The target is the ribonuclease VapC from Terriglobia.

Target sequence: MNTAGSVLLDTNVVVAYFRGDKDLHPHFVGATPLNLPWVVLGELYYGAQRAQRRQEQLAYIHDLLTYAEVLFPNHETTTTYGQVKSELAQLGKPIPDNDLWIAAMARQYDLPLATRDAHFAHVPRVTTLAW

Starting binder sequence: MTDRERKRRVRQLRREVYERFLGDPAGAEEYAREKLRELYGEDYVRRYPDDIDDQVKSILRFMAPR

This is the structural model for those sequences.
């Protein structure tokens, strides 16, 4: 899969966009391809199941999928996960499991990660974008 | 057409509307519907009008003045 020149999306950025954050609009209509880790898509569907307006949230997700790519894990994702988890444990800075999978994909593909979560600042060799 | 190429063209359409139709929601809607028709084909648009409507709403989300 060719992901060069693209961005990896964290859940909190997508949720902010769904809620109408105008500062994010240029990023979601820009030329740069957007990649959605499978765990983020799962969190979005979980959020939709809990939402008062479930069908509206599902429509937002289905629309996002018309222009964003979904990234599923492969064997290298799992070995990268182990490396990142070990490194963060050695630093005394563990992060939640879903964030760890996202960080692993960002490192594996050398993709900047669009996130509003400060947890990722401590992950070696992962670049973050404060969208 | 591959799924990846379709997504690229949808991104291009979204960018074109944002850049060219600010303050013109009626023109933006007409343009978006024409381009989606070209992209998906008449049979798809006829079979799945709600999907097309949802995409148009997303494309126009911030076009109206506030």
């Amino acid at each position: 899969m060719n992901t060069a020149g693209s961005v990896l999306l964290d859940t909190n950025v997508v949720v902010a966009y769904f809620r109408g954050d105008k500062d994010l609009h240029p990023h979601f209509v820009g030329a740069t391809p957007l990649n959605l880790p499978w765990v983020v898509l799962g969190e979005l569907y979980y959020g939709a199941q809990r939402a008062q307006r479930r069908q509206e949230q599902l429509a937002y997700i289905h629309d996002l999928l018309t222009y964003a790519e979904v990234l599923f894990p492969n064997h290298e994702t799992t070995t990268t996960y182990g490396q990142v988890k070990s490194e963060l444990a050695q630093l005394g800075k563990p992060i939640p499991d879903n964030d760890l999978w996202i960080a692993a994909m960002a490192r594996q593909y050398d993709l900047p990660l669009a996130t509003r979560d400060a947890h990722f600042a401590h992950v070696p060799r992962v670049t973050t974008l404060a969208w | 057409m591959t799924d990846r190429e379709r997504k690229r063209r949808v991104r291009q359409l979204r960018r074109e509307v944002y850049e060219r139709f600010l303050g013109d929601p009626a023109g933006a809607e007409e343009y978006a519907r024409e381009k989606l028709r070209e992209l998906y084909g008449e049979d798809y648009v006829r079979r799945y009008p709600d999907d097309i409507d949802d995409q148009v709403k997303s494309i126009l989300r911030f076009m109206a003045p506030r």

All structures and effects on binding described here are computed predictions, and none has been tested by experiment.

The first design makes the substitution R4Y in helix 1 of the binder, where R4 forms a hydrogen bond to the backbone of target N2. With R4Y, predicted binding comes out far weaker than for the starting design. The variant has no reliable placement on the target. The arginine's hydrogen bond need not be what matters, since a bulky, rigid ring may simply fit poorly here. The starting sequence remains the working design.

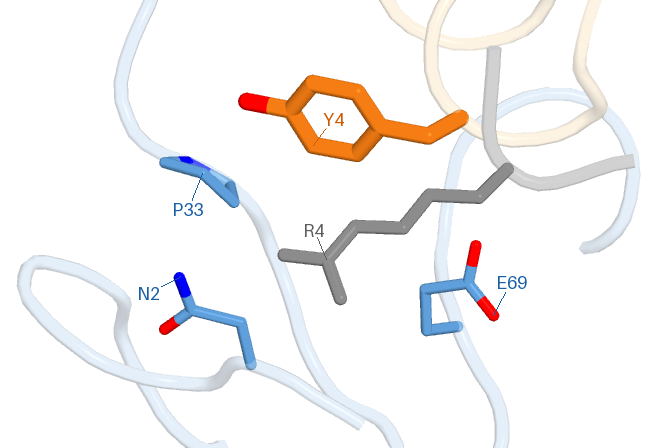
R4Y near target N2, P33 and E69, with the old side chain in gray, the new one in orange and target residues in blue. Each close-up shows one of several predicted models, with close polar atoms joined by dashes; only those that persist from model to model count as bonds in the text.

S58H changes a serine in binder helix 4 that rests against target D63 and hydrogen bonds to it. The S58H variant is a keeper, predicted to bind the target far better. H58 gives up the hydrogen bond but lies against target A59, Y60 and D63, while binder R4 gains contact with target E69. The imidazole ring probably covers surface that serine is too short to reach. This becomes the working design.

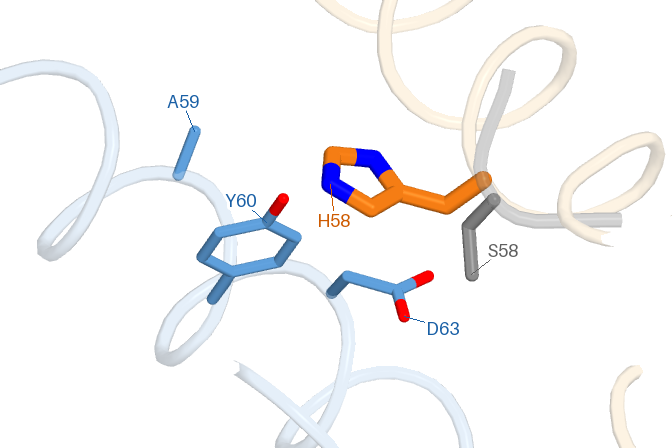
S58H beside target A59, Y60 and D63.

R14W replaces a helix 1 arginine that forms a salt bridge with target D63, hydrogen bonds to target Y17 and Y67, and touches target V29 and Y67. What R14W produces in the model is much weaker binding, so R14 stays. No dependable complex emerges. Tryptophan has neither the charge nor the several hydrogen bond donors of arginine, and presumably cannot sustain this polar network.

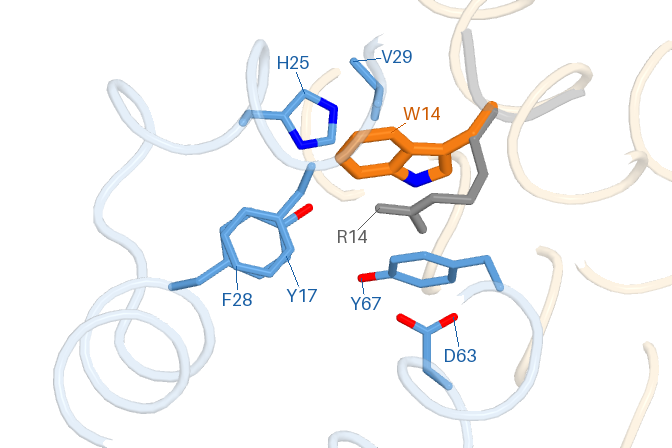
R14W overlaid on the earlier design's pose, among target Y17, V29, D63 and Y67.

Also in helix 1, K7Y alters a lysine that hydrogen bonds to the backbone of target L65 and A68 and lies along target T66 and Y67. With K7Y, computed binding comes out far weaker than for the working design. The binder's position becomes uncertain, and K7 is retained. A slender chain ending in an ammonium group can reach neighboring backbone carbonyls, an arrangement that tyrosine is unlikely to reproduce.

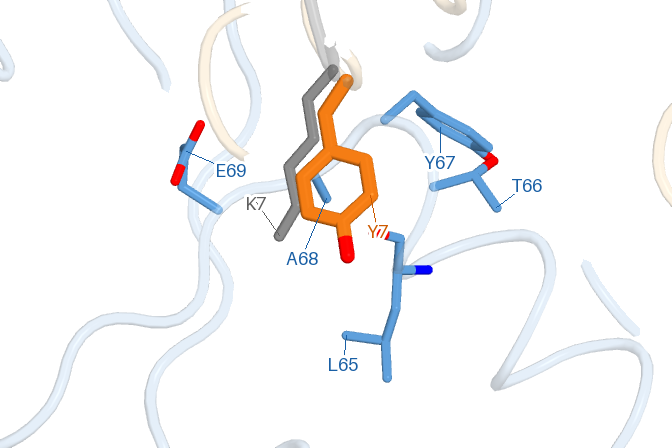
K7Y overlaid on the earlier design's pose, beside target L65 through E69.

H58Y exchanges the binder histidine lying against target A59, Y60 and D63 for a larger aromatic residue. The H58Y variant is dropped, as it is predicted to bind far worse. The model yields no trustworthy bound arrangement. Tyrosine may be too long for the space that histidine occupies.

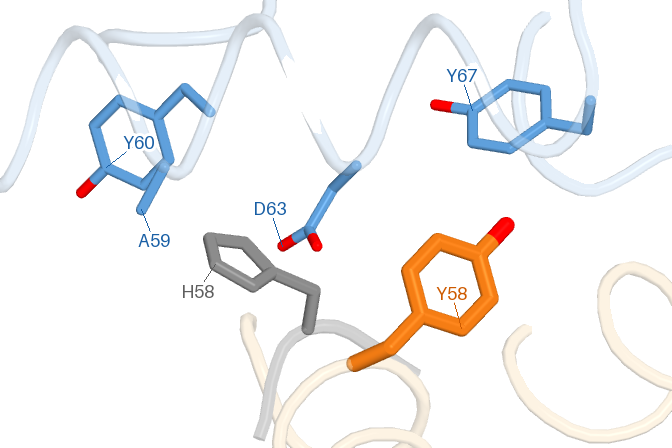
H58Y with target A59, Y60, D63 and Y67.

D51I puts a branched hydrocarbon in place of a helix 4 aspartate that hydrogen bonds to target H62. What D51I produces is weaker predicted binding, and D51 is kept. I51 makes no lasting contact with the target. Binder Q55 gains a hydrogen bond to target T66, but binder R61 loses one to the backbone of target Y17. The losses seem to outweigh the gain.

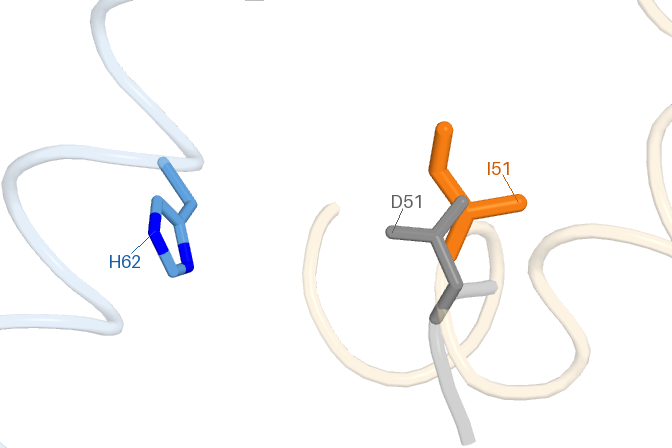
D51I next to target H62.

V17I adds a methylene group to a helix 1 residue that has no persistent contact with the target. With V17I, modeled binding comes out weaker than for the working design, which keeps its valine. Isoleucine does not engage the target either, so the contacts leave this result unexplained.

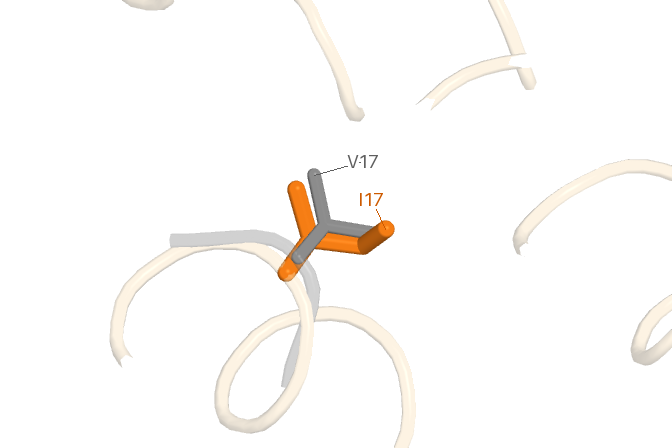
V17I, with no target residue near enough to be drawn.

The next design combines K7R/R11K/R61Q. Binder K7 hydrogen bonds to the backbone of target L65 and A68. Binder R11 touches target P33 and Y67 and bonds to the latter's backbone. R61, in a binder loop, bonds to the backbone of target Y17 and F18 and leans on target Y60. The triple variant is dropped, with far worse binding predicted. It cannot be placed reliably, and no single substitution can be blamed. All three original side chains bond to the target's backbone, where reach and geometry may matter even when charge is preserved.

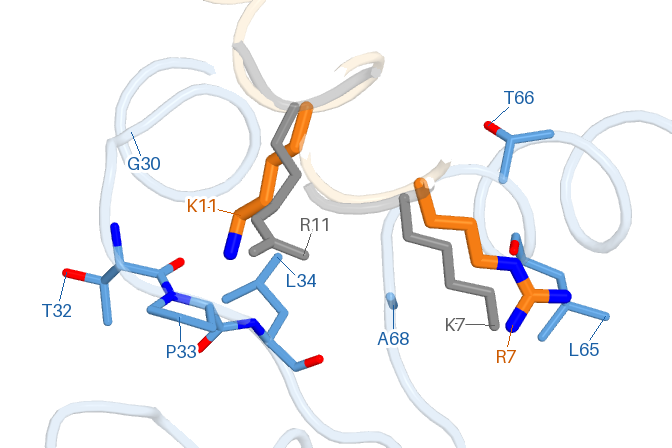
K7R and R11K overlaid on the earlier design's pose, near target P33, L65, T66 and A68.

D54N converts a helix 4 aspartate with no stable target contact into its neutral amide. What D54N produces, by prediction, is tighter binding, and it joins the working design. N54 sits against target A59 and hydrogen bonds to its backbone. The likely reason is that an amide can donate a hydrogen bond to a carbonyl, whereas a carboxylate of nearly the same shape cannot.

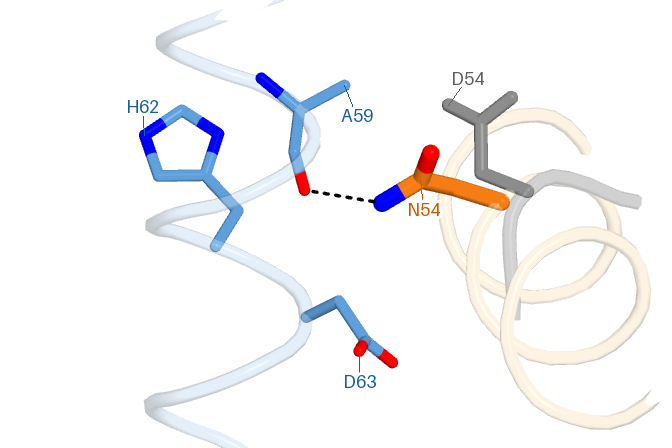
D54N beside target A59, H62 and D63.

Q55M changes the neighboring binder glutamine, which rests on target T66. With Q55M, predicted binding comes out about equal to that of the working design, and the substitution is not adopted. Methionine touches the same threonine, suggesting that this contact accepts either a polar or a nonpolar chain of similar length.

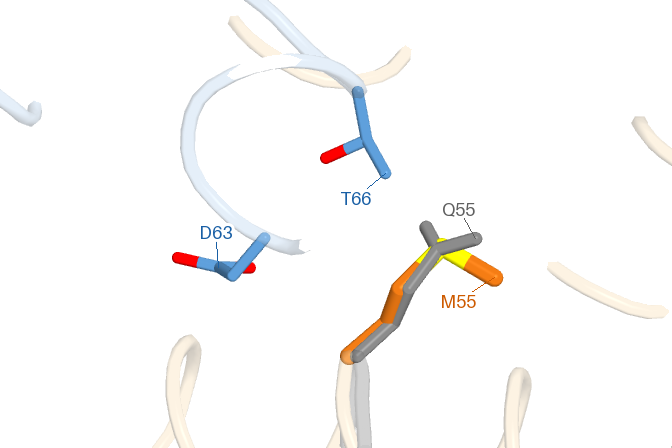
Q55M near target D63 and T66.

D53A/Q55M/A64E pairs that substitution over target T66 with changes at binder D53, in helix 4, and binder A64, in a loop, neither of which touches the target consistently. This variant is a keeper, expected to bind better, and all three substitutions enter the working design. M55 still rests on target T66, while A53 and E64 form no lasting contacts, so the interface offers no clear explanation. Because Q55M alone makes little difference, the gain presumably involves one or both of the others, or the combination.

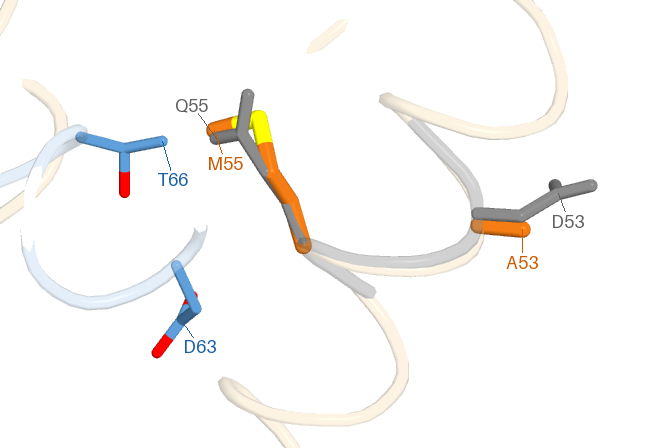
Q55M and D53A, shown with target D63 and T66.

Y18Q replaces a helix 1 tyrosine that lies against target H25 and V29. What Y18Q produces is far weaker computed binding, so the tyrosine stays. The variant has no well-defined position on the target. A broad aromatic face probably covers the histidine and valine in a way that flexible, polar glutamine cannot.

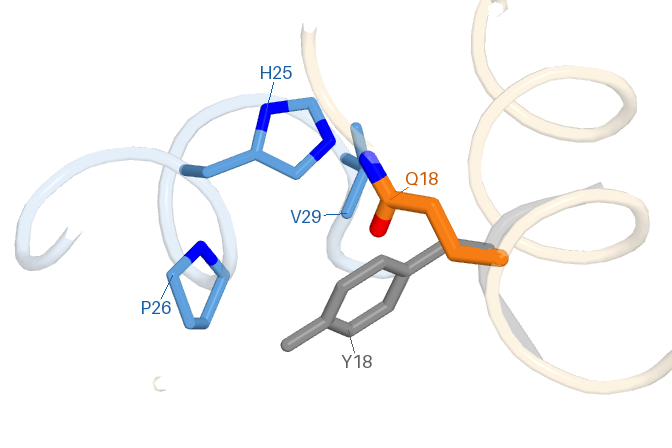
Y18Q overlaid on the earlier design's pose, beside target H25, P26 and V29.

H58A trades the binder ring that meets target A59, Y60 and D63 for a methyl group. With H58A, predicted binding comes out far weaker than for the working design, and H58 is retained. A58 reaches only target D63. Elsewhere, binder R4 loses contact with target E69, and binder R14 and N54 lose their hydrogen bonds to the backbone of target F28 and A59, respectively. Taken together, the variants suggest a narrow size preference, with serine and alanine too small and tyrosine too large.

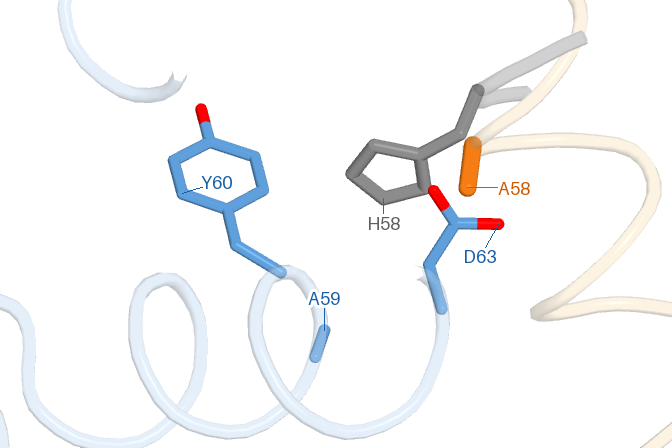
H58A beside target A59, Y60 and D63.

R61Q now appears alone, changing the loop arginine that bonds to the backbone of target Y17 and F18 and touches target Y60. The R61Q variant is dropped because it is predicted to bind worse. Q61 only grazes target Y17 and Y60, and binder F62 loses contact with target K22. Glutamine is probably too short to make the same backbone bonds. The loss is milder than with K7R/R11K/R61Q, hinting that the helix 1 changes contribute there, although the working design has since changed.

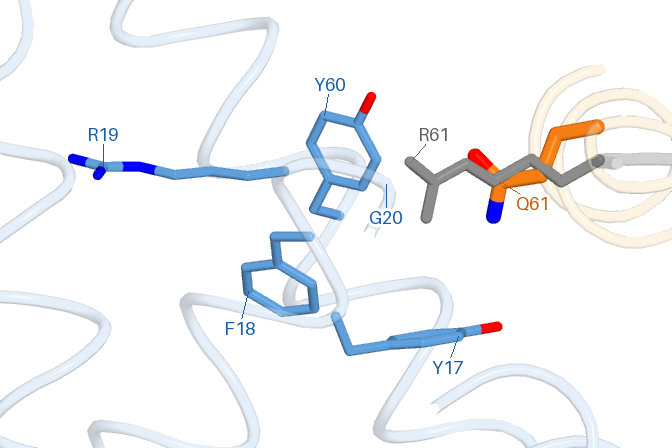
R61Q with target Y17 through G20 and Y60.

N54D restores aspartate where the binder's asparagine touches target A59 and hydrogen bonds to its backbone. What N54D produces in the model is much weaker binding, so N54 remains. D54 holds no consistent contact, binder R14 parts from target V29, and binder F62 parts from target K22. The reversal supports the inference that this site favors a neutral hydrogen bond donor. Repulsion from nearby target D63 may also count against aspartate.

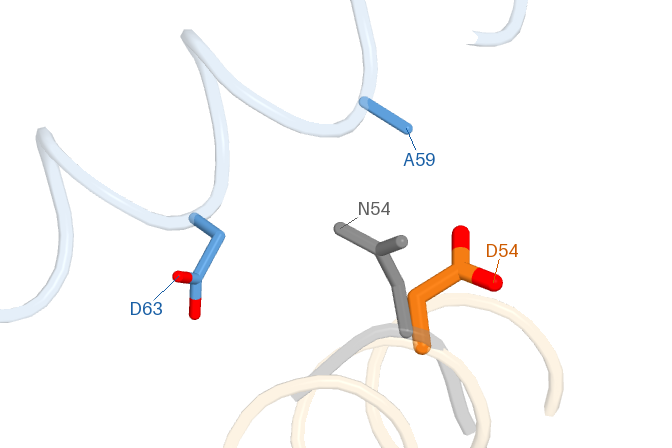
N54D near target A59 and D63.

R4V shortens the helix 1 arginine that bonds to the backbone of target N2 and lies against target E69. With R4V, computed binding comes out about equal to that of the working design, which is left unchanged. V4 merely brushes target E69, and binder D3 now sits close to that like-charged residue. The arginine's hydrogen bond appears dispensable, which points to the tyrosine itself as the trouble in R4Y.

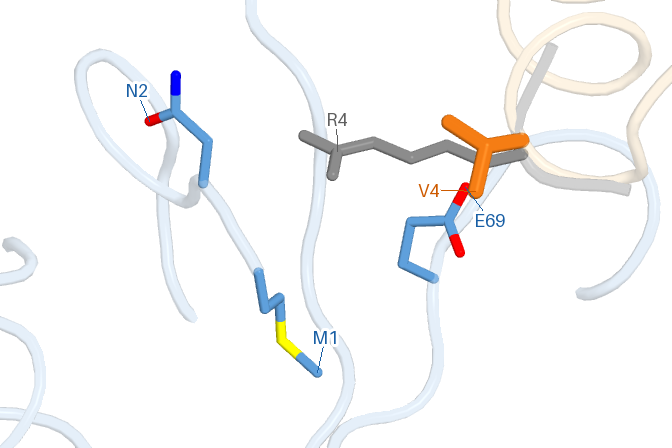
R4V beside target M1, N2 and E69.

R4K keeps the positive charge at the same binder position, where arginine contacts target N2 and E69. The R4K variant brings no predicted gain or loss, and R4 stays. Lysine touches those two residues only lightly. Since arginine, lysine and valine perform similarly, this position probably contributes little to the interface.

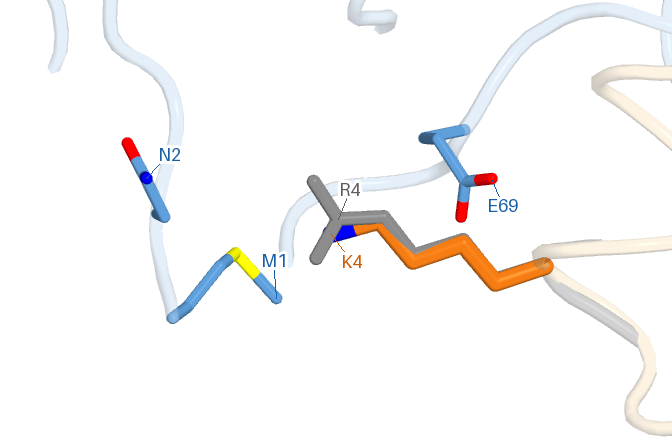
R4K beside target M1, N2 and E69.

The best design overall carries D53A/D54N/Q55M/S58H/A64E and is predicted to bind far better than the starting design, with a confidently modeled interface.

Final binder sequence: MTDRERKRRVRQLRREVYERFLGDPAGAEEYAREKLRELYGEDYVRRYPDDIANMVKHILRFMEPR

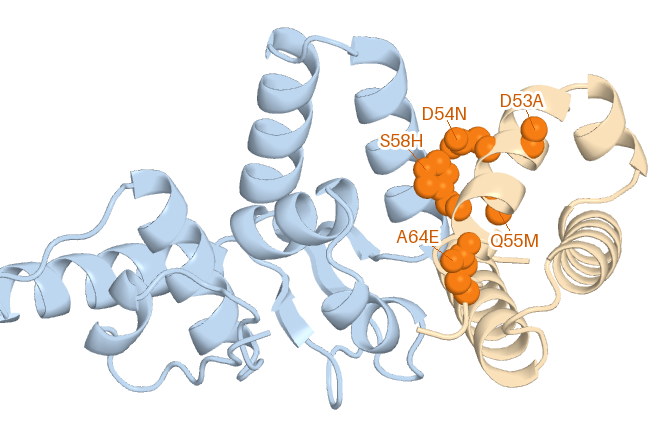
The final complex, with the target in pale blue, the binder in pale orange and side chains that differ from the start as orange spheres.

The predictions favor a binder that offers this target long, basic side chains, several of them bonding to its backbone. Binder K7 reaches the backbone of target L65 and A68, and binder R61 that of target Y17 and F18. Binder R14 pairs with target D63 while bonding to target Y17 and Y67. Alongside these, the models favor an aromatic ring at binder position 18 over target H25 and V29, histidine at 58 against target A59, Y60 and D63, asparagine at 54 for the backbone of target A59, and aspartate at 51 for target H62. Binder R11 and F62 also sit in the interface, though neither is varied alone.

Binder position 55 accepts glutamine or methionine, and position 4 accepts arginine, lysine or valine. The predictions argue against bulky aromatics at binder positions 4, 7 and 14, tyrosine or very small residues at 58, aspartate at 54, glutamine at 18 or 61, and isoleucine at 51 or even at 17, which makes no lasting contact with the target.